# Fitting a nanobody to a patch of aspartates and tyrosines

Aspartates are costly to bury unless something replaces the water around them, while tyrosine rings offer flat faces for nonpolar packing. This site on an EGF-like domain-containing protein from Bacteroidota has both, mostly on loops, so a binder has to satisfy two kinds of chemistry at close quarters.

Target: MFSMKSIRYVALSTLLTIGAFSAITYTSCNKDECKDVVCQNGGTCVDGTCTCTTGYEGTNCETAVRAKFIKTWTASDKVVATGTSIPAYSPIVTAGTSIVDIKISKFSDSYFTNEVKATVSGNTITIPVQEPDNDDYTVEGTGSYNATDKKITWTYTLKNPAGTAISYSGTWN

Starting nanobody: QLQLVESGGGLVQAGGSMRLSCAASRNIINFIVGWHRQAPGKQRELVAKIDGDSTDYADSVKGRFTISRDNTKNTVYLQMNSLKVEDTAVYYCAAIKRTDTYYYWGQGTQVTVSS

Modelled complex:
Amino acid sequence: MFSMKSIRYVALSTLLTIGAFSAITYTSCNKDECKDVVCQNGGTCVDGTCTCTTGYEGTNCETAVRAKFIKTWTASDKVVATGTSIPAYSPIVTAGTSIVDIKISKFSDSYFTNEVKATVSGNTITIPVQEPDNDDYTVEGTGSYNATDKKITWTYTLKNPAGTAISYSGTWN
Amino acid sequence: QLQLVESGGGLVQAGGSMRLSCAASRNIINFIVGWHRQAPGKQRELVAKIDGDSTDYADSVKGRFTISRDNTKNTVYLQMNSLKVEDTAVYYCAAIKRTDTYYYWGQGTQVTVSS
């Protein structure tokens, strides 16, 4: 078993993602607690701790917030009013245009032909009201990620062209 | 907006065959599509429906009618064989998403089966 390749890939990935800039010169501290701190992706060191730019997290701002969401999920959604489950399905989350954007295919068991667009902030996913297929069907909602069990809890609403709204709750693993 | 246009209706002799077409203005792969009919003095009834690869038929037409779809043409068909006078009706195409109550309807096409 040759362990050196695994270690090299991890180190290279970390170094290659360095777009961060040290803010050492702007900290204006007589006691330089940021002397040996490197904040990636444009993060700023304040009193020895990195403050990350939008869309980044981690001790050195090395991780995109959206990265934890980008995968294929197993979804168990149900209609709130009746408790009726829709068939379990496998939505796919991919990167969107900006660092805070994601796209979700097969949302609500392929209720839409096109991907649903969402934004991420911390552990929250927001689906702004939108018409993914340009056919007067709309969606909006919020997902909440729990880092302990790595599940997303969803609340969302689908609205038909007559304006009838049906609310769903979902658990994605 | 989704629009549905039926065609292929007309006059046919009992025992004959006819194929109806329902052309959609856009992709309907994520819709359930049905053919309904309304005979004079009767309520509109579902005749056949297609949901993905699954089909279902009214008892009165089983074995005589076949529903199919061609998603490359955004079109759903109803093949009607061994037609009876009782099949005389206006035939409507309808489309709906799963768990929805909002139907899109065509304007209908007349089928007349003469003895």

All structures and outcomes here come from a predictive model, and real binding may differ. Numbering runs sequentially along each chain, without an antibody scheme.

At the start, the binder's CDR1 and CDR3 loops make most of the contacts. Its R26 and K97 form salt bridges with target D135, while its K97 and Y104 lie against target Y137.

## CDR1 and CDR3 around the target's tyrosines

Suppose R98->K is introduced into the binder's CDR3. What happens to binding?

Prediction: It probably weakens. R98 hydrogen-bonds to the backbone of target D109, whereas the lysine variant has no reliable pose. Both are positively charged, so arginine's reach or forked tip may matter. The starting design remains the current lead.

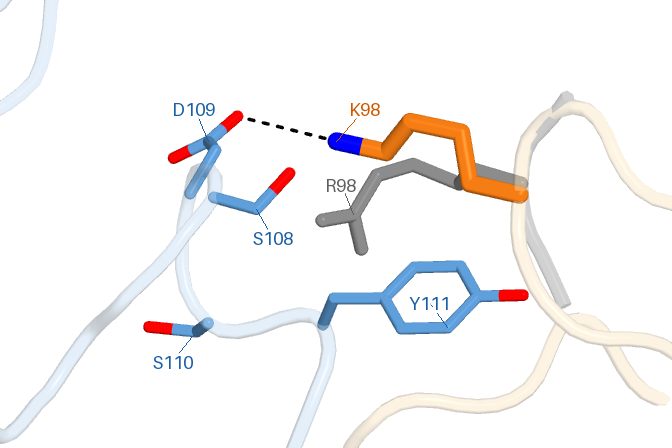
R98->K beside target S108, D109, S110 and Y111, with the old side chain gray, the new one orange and target residues blue. Each close-up shows one of several predicted models, with close polar atoms joined by dashes; the text follows the consensus of the predictions, so the two can differ.

Does F31->L in CDR1 make this a weaker binder?

Prediction: Yes, probably weaker. F31 only grazes target D135 and Y137, yet with leucine the model cannot place the binder confidently. Such light contacts do not explain the loss, and F31 stays.

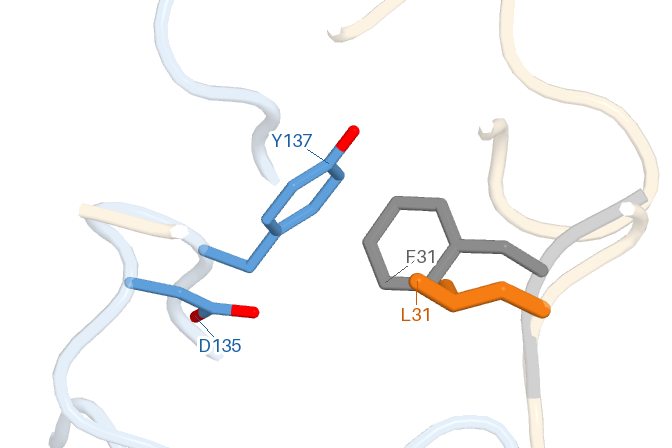
F31->L near target D135 and Y137.

What happens to binding in the variant with N30->V in CDR1 and D100->S in CDR3?

Prediction: It likely goes up. Position 30 trades a hydrogen bond to the target's Y111 backbone for packing against T113. S100 keeps the bond to target Y137 and rests on that residue, but releases N160.

Elsewhere, binder Q1 and R26 bond to the target's N134 backbone and binder F31 settles against Y137, although R26 loses its salt bridge. Removing a negative charge near an acidic loop may help, but neither mutation is isolated. Both enter the current lead.

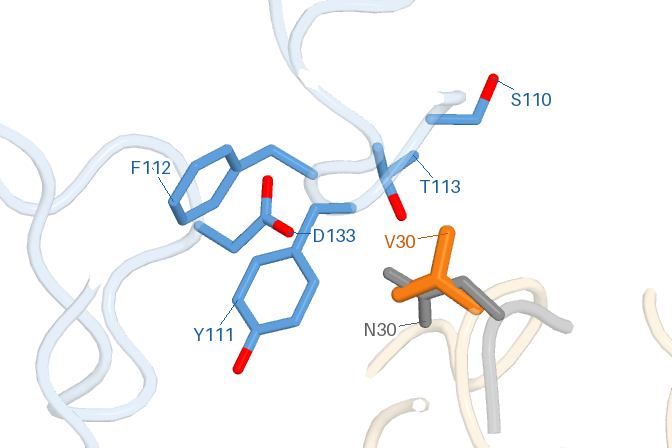
N30->V among target S110, Y111, F112, T113 and D133.

What happens to binding when the binder carries F31->Y?

Prediction: Binding probably improves. The ring still packs against target Y137, and now also contacts and hydrogen-bonds to D135. Binder Y104 gains a bond to target D136. The hydroxyl seems to give the aspartate a partner without sacrificing aromatic packing. Y31 joins the current lead.

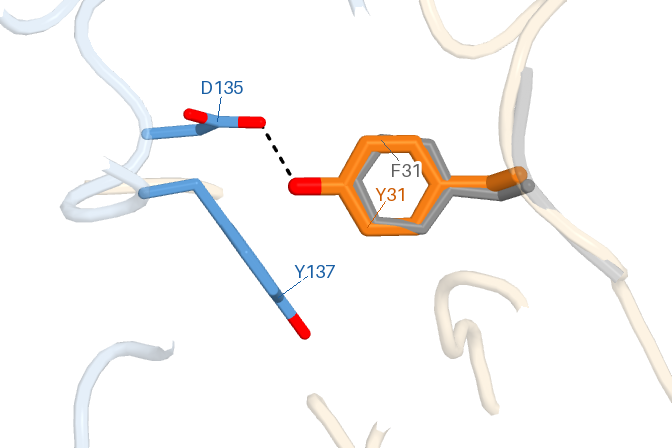
F31->Y beside target D135 and Y137.

## CDR1 along the target's loops

How do N27->L and I29->L together affect the favourability of binding?

Prediction: It is expected to fall sharply. L27 touches target T113 as asparagine does, but L29 loses isoleucine's hold on that residue. Binder R26, R98 and Y104 also lose hydrogen bonds, suggesting a wider shift in the fit. Neither mutation is kept.

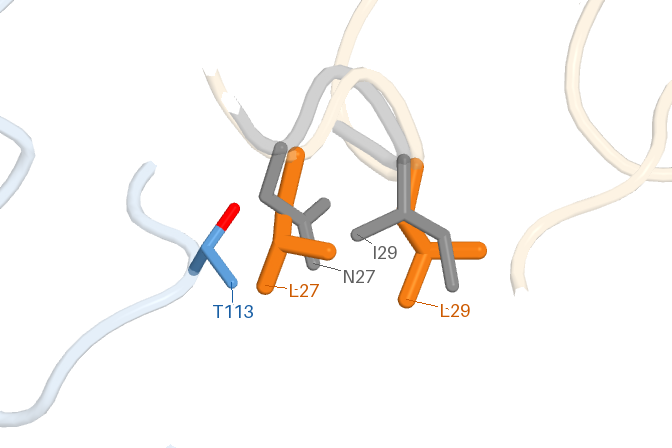
N27->L and I29->L near target T113.

Suppose V30->T goes into the binder. How does binding respond?

Prediction: It probably weakens greatly. V30 nestles against target Y111 and T113, while threonine yields no dependable pose. The two have nearly the same shape, so the likely cost is a hydroxyl where a methyl group packs. V30 stays.

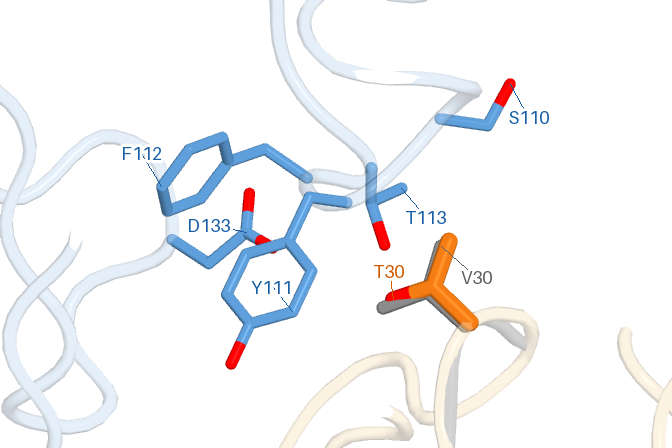
V30->T, overlaid on the earlier pose, near target Y111 and T113.

Is the binder weaker with Y31->L?

Prediction: Yes, likely much weaker. Y31 bonds to target D135 and lies against Y137, but the leucine variant has no convincing placement. Lacking both ring and hydroxyl, leucine apparently cannot fill that role, so Y31 stays.

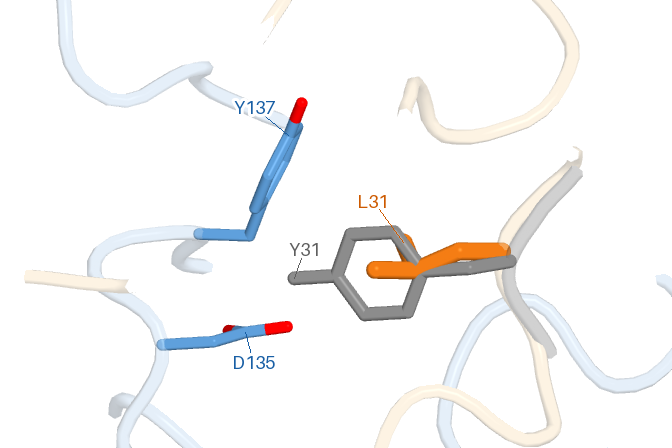
Y31->L beside target D135 and Y137.

## CDR3's aromatic residues and their CDR1 neighbours

What happens to binding in the variant pairing R98->Y with Y102->L?

Prediction: It likely drops steeply. In the current lead, R98 bonds to target S108, D109 and Y111, and Y102 covers target N160, P161 and A162. The variant cannot be placed reliably and is set aside. Either mutation could be responsible.

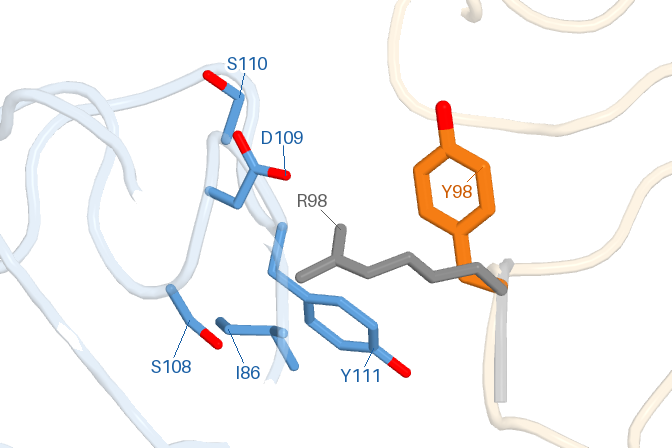
R98->Y, overlaid on the earlier pose, near target S108, D109 and Y111.

What happens when the binder carries Y31->F and Y102->L?

Prediction: Binding probably deteriorates badly, and no trustworthy pose emerges. One mutation removes the hydroxyl that meets target D135, and the other removes the ring over target P161. Both losses may contribute, and the current lead stands.

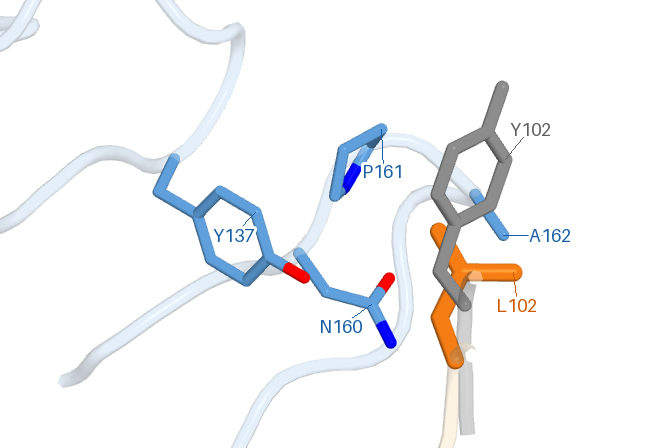
Y102->L near target Y137, N160, P161 and A162.

How is the favourability of binding affected by Y31->K with Y102->N?

Prediction: It is expected to plunge. Lysine could in principle pair with target D135, but no reliable pose supports that idea. The pair replaces the rings against target Y137 and P161 with polar side chains, plausibly costing packing, and is dropped.

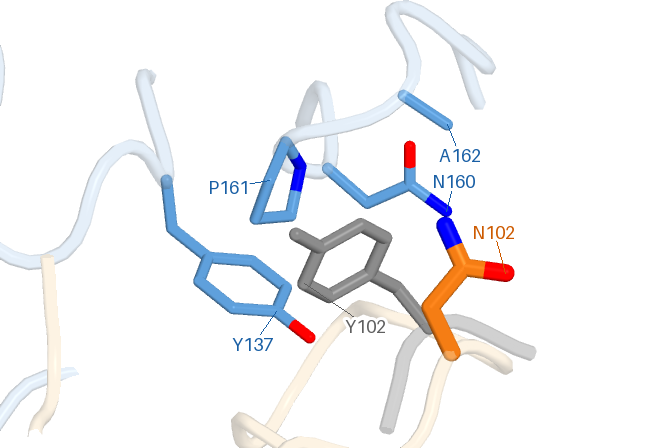
Y102->N, overlaid on the earlier pose, near target N160, P161 and A162.

Suppose Y31->S and Y104->H are introduced together. What becomes of binding?

Prediction: It probably weakens severely, with the pose left uncertain. In the current lead, Y104 bonds to target D136 and the D135 backbone while touching P161. Histidine may be too short for this, as may serine for Y31's contacts. Both tyrosines stay.

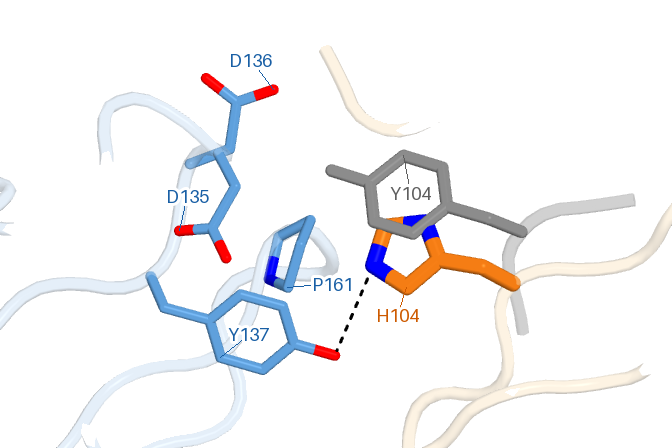
Y104->H among target D135, D136, Y137 and P161.

Do I29->Q and Y102->E make a weaker binder?

Prediction: Yes, probably far weaker. I29 packs against target T113 and Y102 against N160 through A162, and their polar replacements give no credible pose. Glutamate may also be unwelcome near an acidic surface, though the effects cannot be separated. Neither is kept.

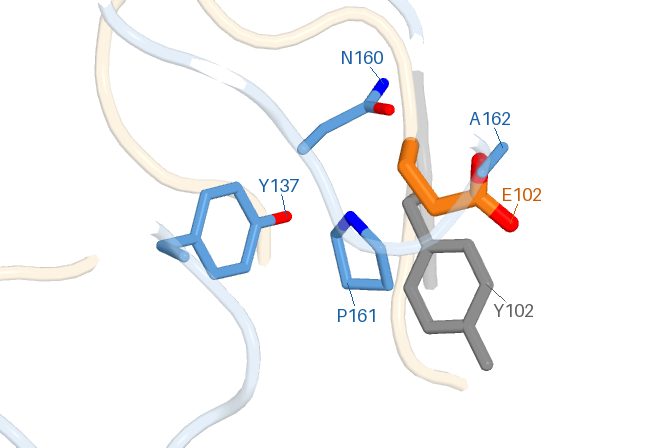
Y102->E near target Y137, N160, P161 and A162.

What happens to binding in the variant with R26->K and Y102->F?

Prediction: It likely rises. K26 keeps arginine's packing and hydrogen bond at target N134 but gives up the bond to D133's backbone. F102 covers target N160, P161 and A162 just as tyrosine does, suggesting that this hydroxyl is dispensable. The contacts do not explain the gain. Both mutations enter the current lead.

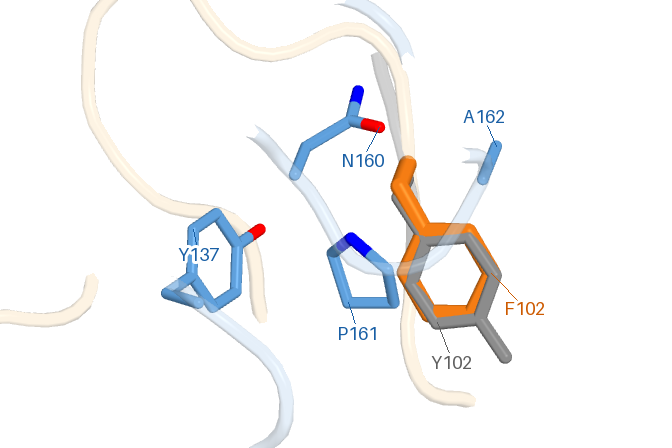
Y102->F near target Y137, N160, P161 and A162.

## In and around the acidic loop

What happens when the binder carries Y31->F along with D51->E in CDR2?

Prediction: Binding probably deteriorates sharply. F31 packs against target D135 and Y137 but loses the hydrogen bond to D135, while binder R98 gains one to target Y168. Neither residue at 51 has a lasting target contact. Given the earlier F31->Y result, the missing hydroxyl is the likelier cause. The current lead stands.

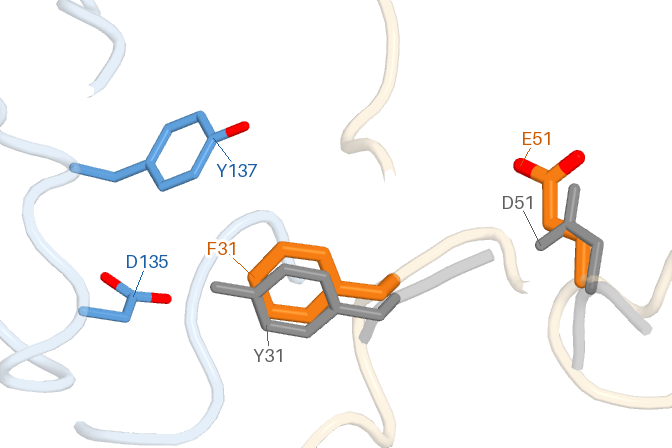
Y31->F and D51->E, with target D135 and Y137.

How do K97->R and S100->D in CDR3 affect the favourability of binding?

Prediction: It is expected to fall a long way. R97 preserves lysine's contacts, including salt bridges to target D133 and D135, and D100 bonds to target Y137 and N160, as S100 now does. However, binder R98 loses its bonds to target S108 and Y111. Extra bulk or the new negative charge may shift CDR3. Neither mutation is kept.

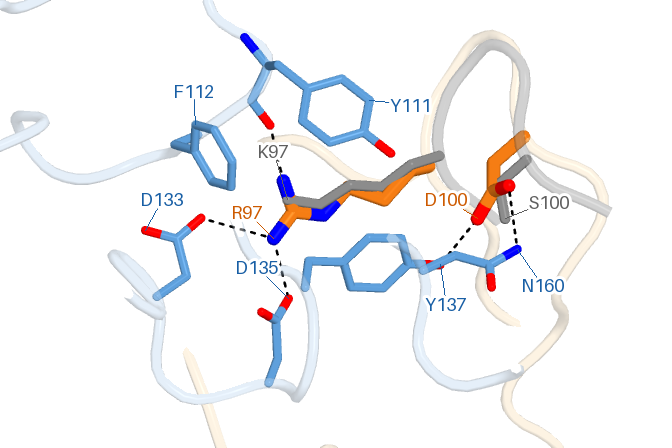
K97->R and S100->D among target Y111, D133, D135, Y137 and N160.

Suppose S100->D comes with T101->V instead. What happens to binding?

Prediction: It probably weakens greatly. D100 again bonds to target Y137 and N160, V101 loses threonine's faint touch on N160, and binder R98 loses its backbone bond to target Y111. Aspartate is the common suspect in these two variants, though never tested alone. This pair is dropped too.

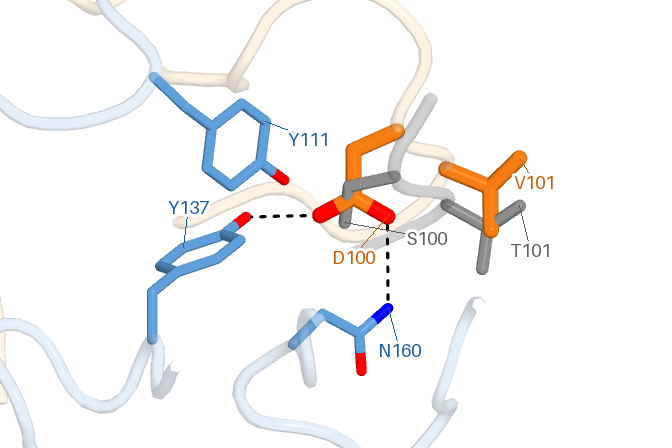
S100->D and T101->V near target Y111, Y137 and N160.

Do N27->Y and Y31->R in CDR1 weaken the binder?

Prediction: Yes, likely by a wide margin. N27 only brushes target T113, whereas Y31 engages target D135 and Y137. The variant has no reliable pose and is discarded. Positive charge may be a poor substitute for the tyrosine, though bulk at 27 could also hurt.

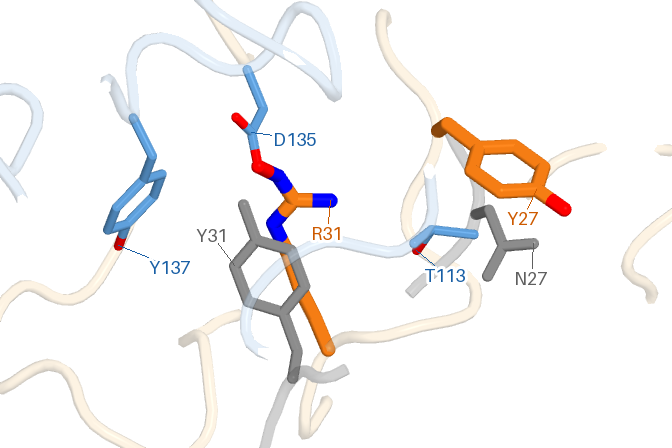
N27->Y and Y31->R near target T113, D135 and Y137.

## What this target wants

The best design carries R26->K, N30->V, F31->Y, D100->S and Y102->F. It is predicted to bind far better than the start, with a confidently modelled interface.

Final nanobody: QLQLVESGGGLVQAGGSMRLSCAASKNIIVYIVGWHRQAPGKQRELVAKIDGDSTDYADSVKGRFTISRDNTKNTVYLQMNSLKVEDTAVYYCAAIKRTSTFYYWGQGTQVTVSS

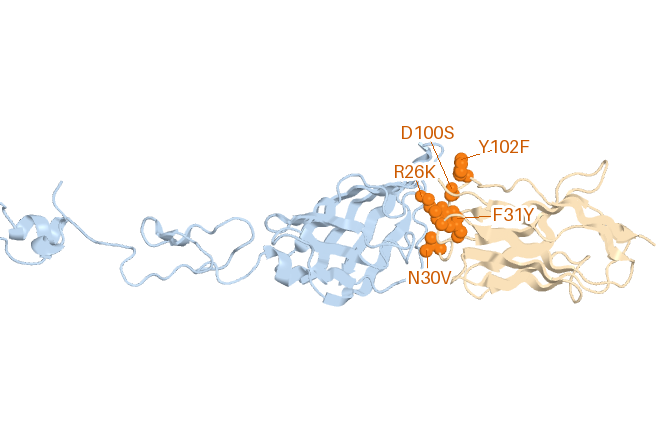
The final complex, with the target pale blue, the binder pale orange and the side chains that differ from the start as orange spheres.

The predictions favor tyrosine at binder position 31, bonding to target D135 while packing against Y137. They also favor valine over threonine at 30, and arginine at 98 to reach the target's backbone.

Other preferences rest on contacts and paired mutations. Binder K97 pairs with target D133 and D135, and binder Q1 and K26 hold the backbone of target N134. A small, neutral serine suits position 100. Rings at 102 and 104 cover target P161, with Y104 also bonding to the acidic loop.

The predictions argue against removing these rings, adding negative charge at 100 or 102, or replacing I29. Even conservative swaps deserve caution, since a single hydroxyl is predicted to help at 31 and to hurt at 30.